Side-chain swaps in an antibody Fv modelled against an Hpt domain protein

The starting design was an antibody Fv that sat across a mostly helical face of an Hpt domain protein from Pirellulaceae. All structures and binding outcomes were computed, and none was measured.

Target: MNPTPNSLPDLRQLNQRLALHGVRVQAFLDGLTPRLDQLVRAVAEGNMAEVGRTSHFIHRCCDVYGYDDLAVKAGEVCQAAAACESMEVVGRKVVRLVGAFGRTSEGGQVTMAT

Starting design: VH: QVQLQQSRAELARPGASVKMSCKASGYIPPFLFIQWVKQRPGQALEWIGYIVVQVGYAKNNQKFKDKATLTADKSSSTAYMQLSSLTSDDSAVYYCARQDGPLRYWGQGTTLTVSS VL: DIVLTQSPAILSVTPGDSVSLSCRASQSVSNYLHWYQQRSHESPRLLITYATSLASGIPSRFSGNGSGTDFTLNINSVETEDFGMYFCQQTSSSTLTFGGGTKLEIK

The predicted pose of the binder on its target:
Amino acid sequence: MNPTPNSLPDLRQLNQRLALHGVRVQAFLDGLTPRLDQLVRAVAEGNMAEVGRTSHFIHRCCDVYGYDDLAVKAGEVCQAAAACESMEVVGRKVVRLVGAFGRTSEGGQVTMAT
Amino acid sequence: QVQLQQSRAELARPGASVKMSCKASGYIPPFLFIQWVKQRPGQALEWIGYIVVQVGYAKNNQKFKDKATLTADKSSSTAYMQLSSLTSDDSAVYYCARQDGPLRYWGQGTTLTVSS
Amino acid sequence: DIVLTQSPAILSVTPGDSVSLSCRASQSVSNYLHWYQQRSHESPRLLITYATSLASGIPSRFSGNGSGTDFTLNINSVETEDFGMYFCQQTSSSTLTFGGGTKLEIK
Repeated sequence: MNPTPNSLPDLRQLNQRLALHGVRVQAFLDGLTPRLDQLVRAVAEGNMAEVGRTSHFIHRCCDVYGYDDLAVKAGEVCQAAAACESMEVVGRKVVRLVGAFGRTSEGGQVTMAT
Repeated sequence: QVQLQQSRAELARPGASVKMSCKASGYIPPFLFIQWVKQRPGQALEWIGYIVVQVGYAKNNQKFKDKATLTADKSSSTAYMQLSSLTSDDSAVYYCARQDGPLRYWGQGTTLTVSS
Repeated sequence: DIVLTQSPAILSVTPGDSVSLSCRASQSVSNYLHWYQQRSHESPRLLITYATSLASGIPSRFSGNGSGTDFTLNINSVETEDFGMYFCQQTSSSTLTFGGGTKLEIK
């Protein structure tokens, strides 16, 4: 994602925004754990409608907060569910999403999308 | 032709820990969802928790939060359950089951006897 | 937790009888209710999925009905291999729960 030239703040404001964003990142990831649990259970139950709804919610949240990699992976789950692909295909995409959430949480790095 | 092979019966003393296994064979789905269930003699089945083997993502029934630890080895398609601080109440048959909607495929069970 | 209450606890019948086993949920589980058979010293076996669908390889004398909170497992013309325990189980909530079971025994 390429920022526009007029969207860059000065350095001090940028550093302050990054610090605030970091605090919100941890709260965001902590708040999405229940939705990840819902998604995992929906796959295990074979409930494709719930897979679609929950992954769509995760996609929107990740997109709004600028977690592009997570947003792409959640979107792929939602798209596969909407296309009525097999649960085998959907399950592989969910494994990729869940793994990416683990890496983002454990890495300790704040990923800033602008 | 899914099969779940559980580890052998265990005899343990109070206060000890045991670790039992559940190996999946045959067709292994990309999302191997293994449930663990306890059954004391003459009693109902009780849900312990689950694990997604491919990622190690696990959740316990709150009742078993400090009793059972669920882990997995992706390369061997094996789920593990460790029971800690054993008491006579832990004497039971423990089943693993692969969830595919319902609990569709069941292991043969591992009997744990905790003798005082 | 969703409580599943099965009745009767024990059902004594003669082979050839037709029987109904009840499972009542403390709150709606929609159709996320499954039935299992457990013969003595065996693992549970899936009989009915999603309240009404017969699992693969299960004889047609087994059937299920109900939705929401009230569910029934029917066995038409009980055979000798049908004696044992029967459990209902729900997958509606994040905490899976089982009924207390009904023992089907020979009279």

Numbering is sequential along each chain, and binder residues are marked VH or VL. VH F31, F33, Y50, V55 and Y57 covered a nonpolar target patch that included V40, V43, A44, V94, V95 and V98. Around it, VH Y27 hydrogen-bonded to target E88, VH Y57 to target D37, and VH Q99, VL Y50 and VL T91 to target E45. This design was the first incumbent, the running best from which each candidate was made.

1. The swap was Y to W at VL position 50, where tyrosine hydrogen-bonded to the side chain and backbone of target E45. Under this swap, predicted affinity moved downward. No reliable pose emerged, but the larger indole may have fitted this polar site poorly.

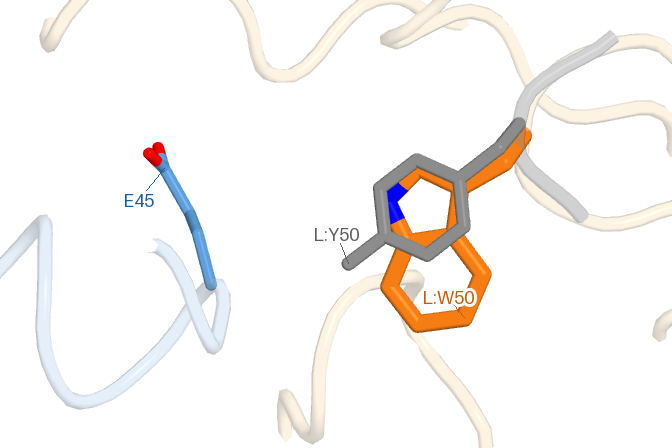
VL Y to W at position 50 is shown with target E45, the old side chain in gray, the new in orange and the target in blue. In every panel, a dashed line is a polar contact in that particular model; some don't hold up in repeat predictions, and the text doesn't count them.

2. F was changed to L at VH position 33, which rested on target V40 and A44. With leucine, the modelled hold on the target tightened greatly, and this candidate became the incumbent. Leucine kept only target V40, while VH Y50 gained a hydrogen bond to target D37, and VH V52 and V55 reached target V40 and G99, respectively. Although two bonds to the target backbone were lost, the smaller side chain probably let its neighbours settle closer.

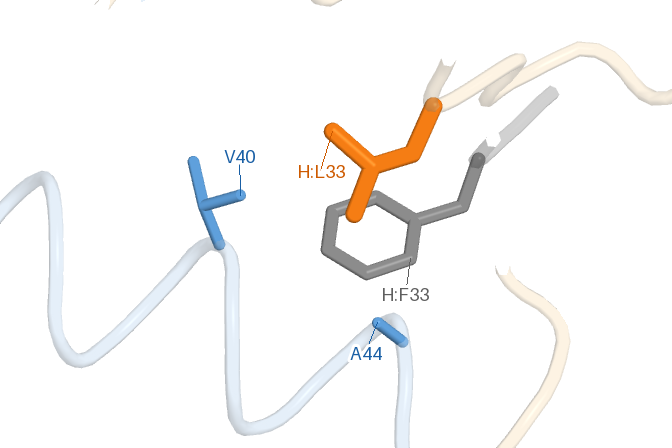
VH F to L at position 33 is shown with target V40 and A44.

3. This candidate combined F to W at VH position 31, Y to F at VH position 50 and S to W at VL position 94. The first site lay on the nonpolar patch, the second hydrogen-bonded to target D37, and the third touched that aspartate. Together, the changes sharply decreased predicted affinity. VH W31 reached target V98, but the D37 bond went with the hydroxyl, and VH V52 left target V40. Either added bulk or the lost bond could have been responsible.

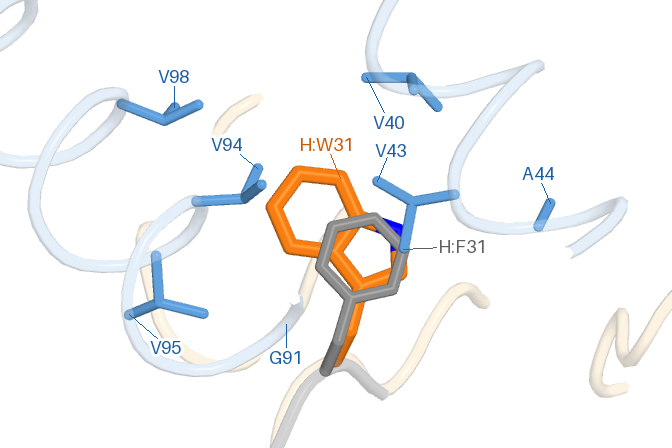
VH F to W at position 31 is shown with target V40, V43, V94, V95 and V98.

4. Y became F at VH position 27, a hydrogen-bond partner of target E88. Computed binding was on par with that of the incumbent, which was kept. Phenylalanine made no lasting contact, suggesting that the bond contributed little.

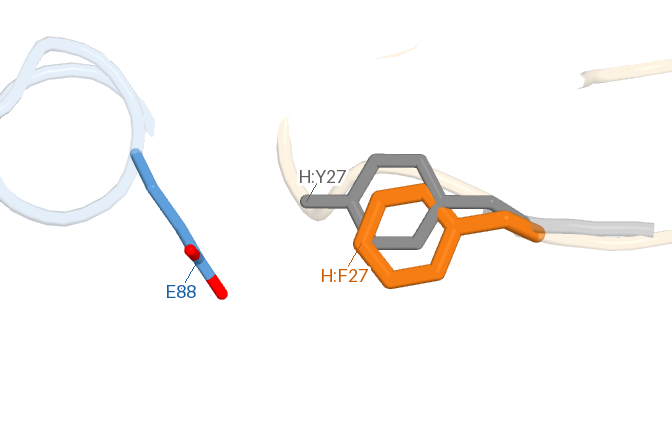
VH Y to F at position 27 is shown with target E88.

5. The swaps were F to Y at VH position 31, Y to S at VH position 57 and S to T at VL position 93. Both old rings covered the nonpolar patch, and the serine grazed target R41. Against the incumbent, this candidate likely lost heavily on predicted binding. It could not be placed with confidence. Burying a hydroxyl and removing a ring were both plausible costs.

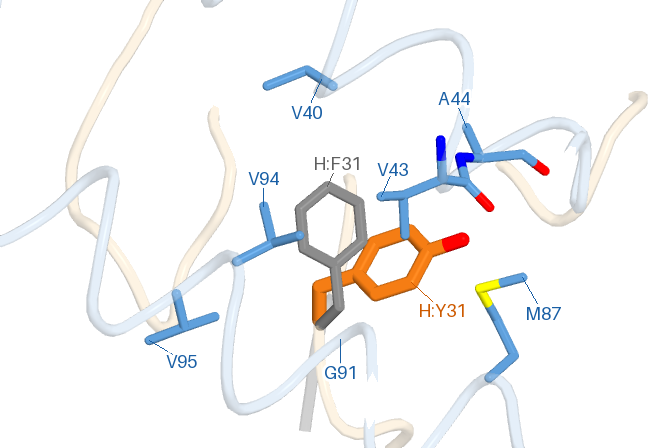
VH F to Y at position 31 is overlaid on the earlier pose with target V40, V43, G91 and V94.

6. Y was replaced by N at VL position 50, which hydrogen-bonded to target E45. Under this swap, expected affinity hardly moved, and the incumbent stayed. Asparagine only brushed target E45, but VH Q99 gained a bond to it, perhaps compensating.

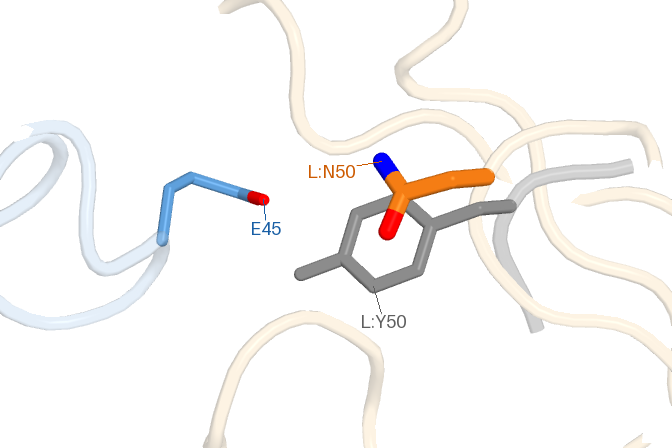
VL Y to N at position 50 is shown with target E45.

7. This candidate carried V to T at VH position 55, Y to G at VH position 57 and Y to S at VL position 32. The old VH residues shared target V98, and the VL tyrosine leaned on target E45. With these swaps, the predicted hold loosened greatly. No dependable pose was found, although stripping so much nonpolar surface was a plausible cause.

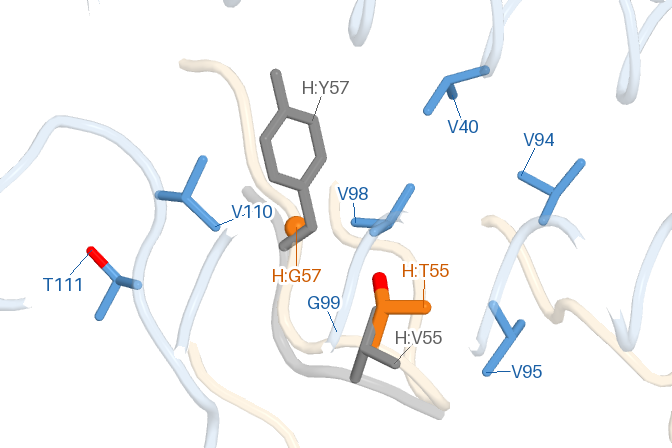
VH Y to G at position 57 and V to T at position 55 are overlaid on the earlier pose with target V40, V95, V98 and G99.

8. The swap was P to E at VH position 30, which lay against target E88 and R92. The change decreased the binder's modelled affinity. Glutamate formed a salt bridge with target R92 but left E88, and VH F31 traded target V94 for A44. The charge pair apparently could not replace proline's packing or its restraint on the loop.

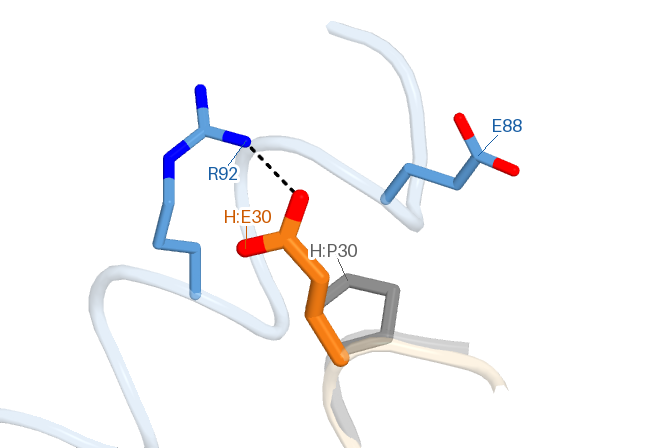
VH P to E at position 30 is shown with target E88 and R92.

9. T became E at VL position 91, which hydrogen-bonded to target E45 and, through its backbone, to target R41. This variant's predicted binding was far weaker than the incumbent's. Its pose was uncertain, but repulsion between the new carboxylate and target E45 would be a natural explanation.

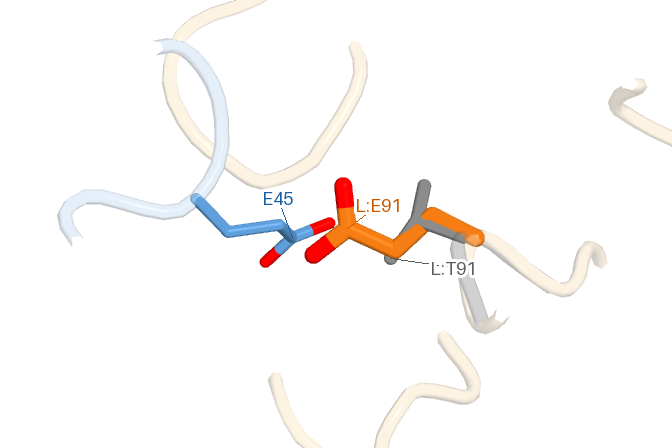
VL T to E at position 91 is overlaid on the earlier pose with target E45.

10. The swaps were P to V at VH position 30, T to S at VL position 91 and S to Y at VL position 92. Proline had touched target E88 and R92, threonine had bonded to target R41 and E45, and serine had skimmed R41. Against the incumbent, the trio likely lost on computed binding. The backbone bond to target R41 passed to VL Y92, while VH V30 lacked the target R92 contact and VH F31 left target G91. A disturbed CDR-H1 may have contributed, though no swap was isolated.

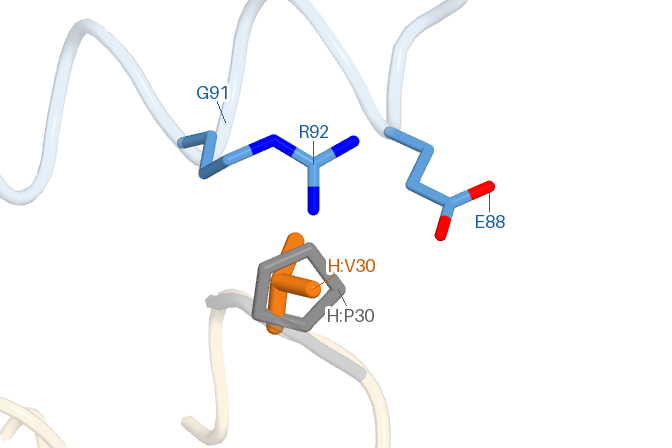
VH P to V at position 30 is shown with target E88, G91 and R92.

11. L was changed to N at VH position 103, a CDR-H3 site without persistent target contact. Under this swap, predicted affinity moved upward, giving a new incumbent. Asparagine also stayed clear, yet VH F31 and L33 gained target A44 and VH Y50 gained target R41, while VH Y57 lost its bond to target D37. The effect was presumably indirect, perhaps through loop shape.

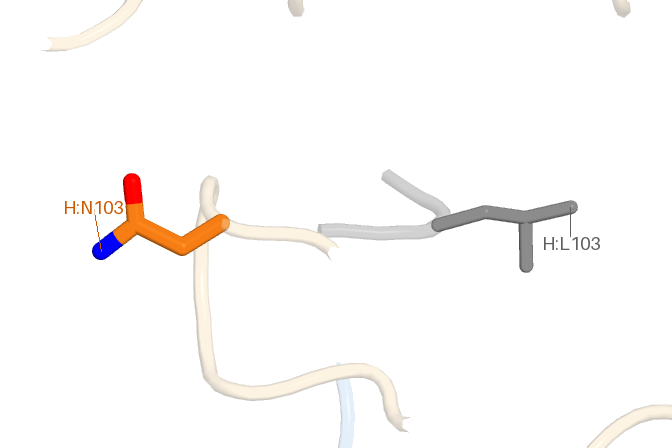
VH L to N at position 103 is shown with the old binder overlaid on the new pose and no target residue near enough to draw.

12. The swap was V to I at VH position 55, which sat on target V95 and V98. With isoleucine, the modelled hold loosened markedly. Both contacts remained, but VH V52 came off target V40. The extra carbon may have propped CDR-H2 away, although the contacts hardly explained so large an effect.

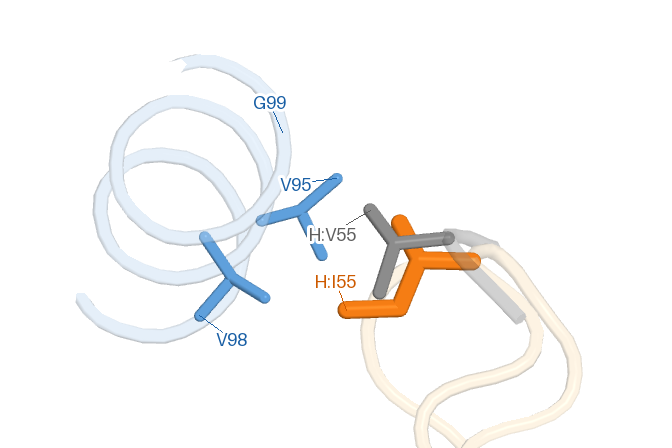
VH V to I at position 55 is shown with target V95, V98 and G99.

13. Y became R at VH position 27, which now both touched and hydrogen-bonded to target E88. The change decreased expected affinity. Arginine made a salt bridge with that glutamate, but the binder shifted and VH V55 lost target V95 and V98. New polar contacts seemingly did not repay the lost nonpolar packing.

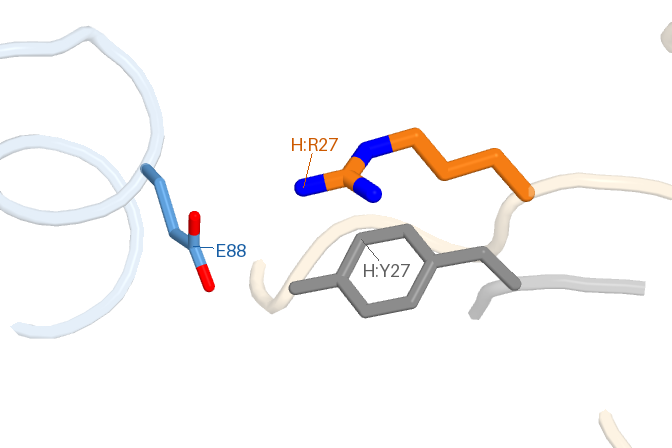
VH Y to R at position 27 is shown with target E88.

14. This candidate combined V to A at VH position 55, H to Q at VL position 34 and T to H at VL position 91. Valine had covered target V95 and V98, histidine had no stable partner, and threonine's backbone had bonded to target R41. Predicted binding was stronger than that of the incumbent, and all three swaps were carried forward. VH A55 made only glancing contacts, VL Q34 brushed target E45, and VL H91 hydrogen-bonded to it. VH Y57 moved from target L36 and V40 to F101 and G102. Extra room at CDR-H2 or the new bond may have helped, but their shares could not be separated.

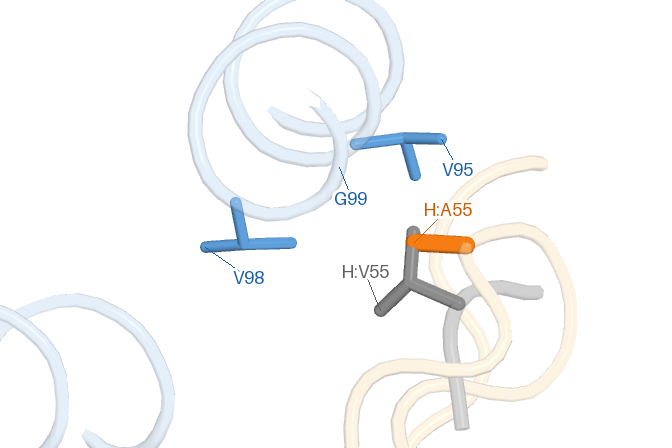
VH V to A at position 55 is shown with target V95, V98 and G99.

15. The swap was F to L at VH position 31, which spanned target V40, V43, A44, G91, V94 and V95. Against the incumbent, it likely tied on predicted binding and was not adopted. Leucine gave up target V40 and A44 but kept the rest, so a smaller hydrophobic group appeared sufficient.

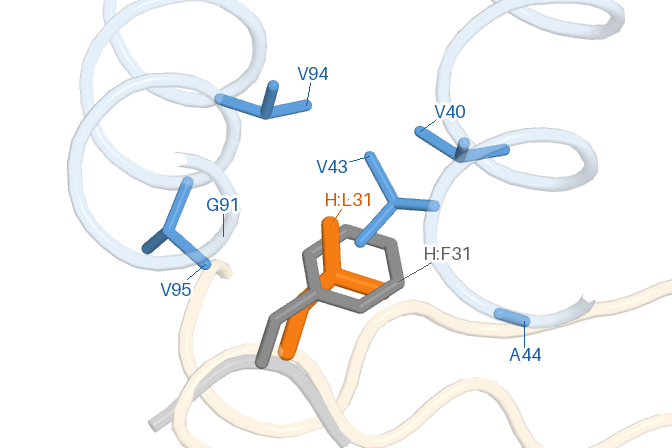
VH F to L at position 31 is shown with target V40, V43, A44, G91, V94 and V95.

16. The swaps were P to V at VH position 30, Y to P at VH position 57 and Y to T at VL position 50. On the target, the first site touched E88 and R92, the second V98, F101 and G102, and the third E45 and N47. Under these swaps, computed affinity moved steeply downward. No trustworthy pose resulted. Losing two rings, or altering loop backbones by removing one proline and adding another, could have been the cause.

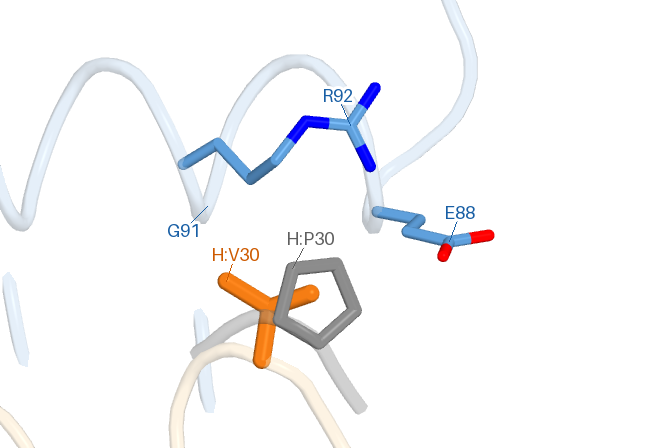
VH P to V at position 30 is shown with target E88, G91 and R92.

17. S was changed to E at VL position 93, whose backbone hydrogen-bonded to target R41. With glutamate, the predicted hold was essentially unchanged, and the incumbent stood. The bond persisted and no salt bridge appeared, consistent with a site that worked through its main chain.

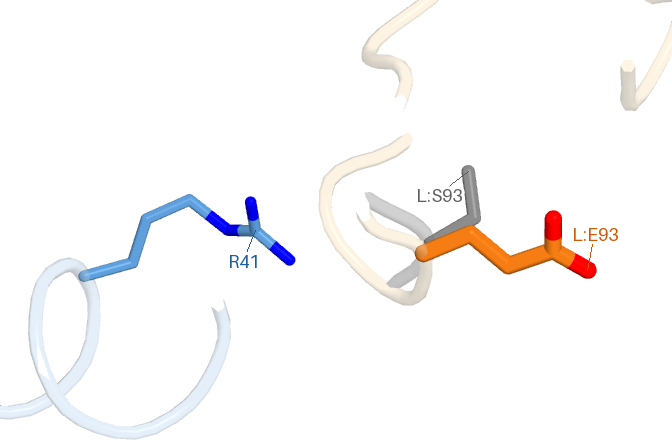
VL S to E at position 93 is shown with target R41.

18. The swap was V to Y at VH position 52, which rested on target V40 and V98. The change greatly decreased modelled affinity. Tyrosine kept only target V40, and the binder shifted, costing VH Y27, P30 and F31 their respective contacts with target E88, R92 and V40. The ring was probably too large for the space.

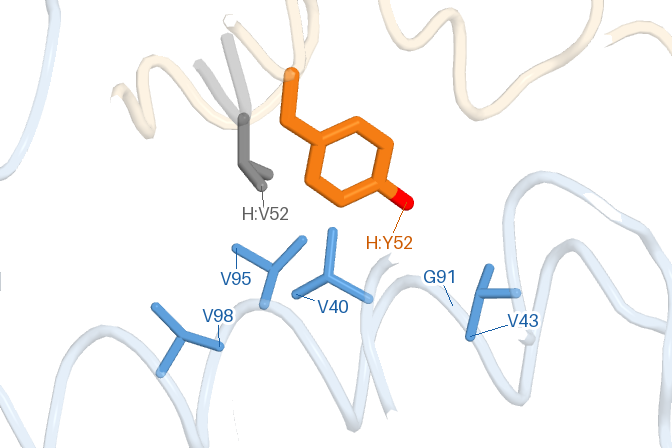
VH V to Y at position 52 is shown with target V40, V43, G91, V95 and V98.

The best design overall was candidate 14, predicted to bind far better than the start, with a confidently modelled interface. In VH it carried F to L at position 33, V to A at position 55 and L to N at position 103. In VL it carried H to Q at position 34 and T to H at position 91.

Final design: VH: QVQLQQSRAELARPGASVKMSCKASGYIPPFLLIQWVKQRPGQALEWIGYIVVQAGYAKNNQKFKDKATLTADKSSSTAYMQLSSLTSDDSAVYYCARQDGPNRYWGQGTTLTVSS VL: DIVLTQSPAILSVTPGDSVSLSCRASQSVSNYLQWYQQRSHESPRLLITYATSLASGIPSRFSGNGSGTDFTLNINSVETEDFGMYFCQQHSSSTLTFGGGTKLEIK

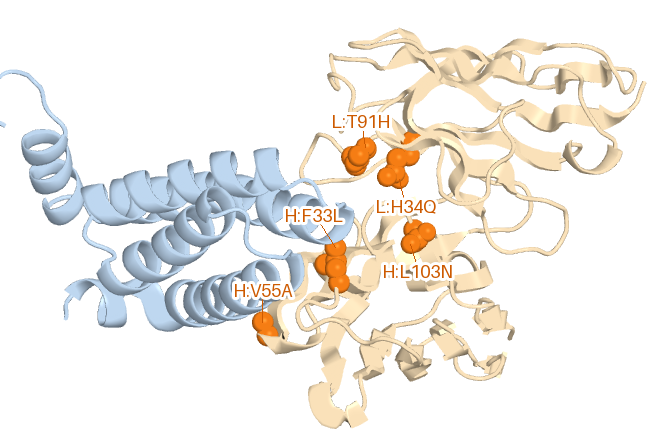
The whole final complex is shown with the target in pale blue, the binder in pale orange and side chains that differ from the start as orange spheres.

For this target, the predictions favored nonpolar side chains of restrained size over the valine-rich patch: phenylalanine or leucine at VH 31, leucine at VH 33, valine at VH 52 and, alongside the two VL swaps, alanine at VH 55. They supported keeping VH P30 and, less directly, VH Y50 and Y57, which were replaced only in combinations. Away from the contact surface, asparagine was preferred to leucine at VH 103.

Near target E45, the predictions favored hydrogen-bond donors, such as histidine at VL 91 and tyrosine at VL 50, where asparagine was also tolerated. Target R41 was held by the backbone of VL S92 and S93. The predictions argued against added bulk at VH 52, VH 55 or VL 50, an acid at VL 91, and salt bridges from VH 27 or VH 30 that came at the expense of packing.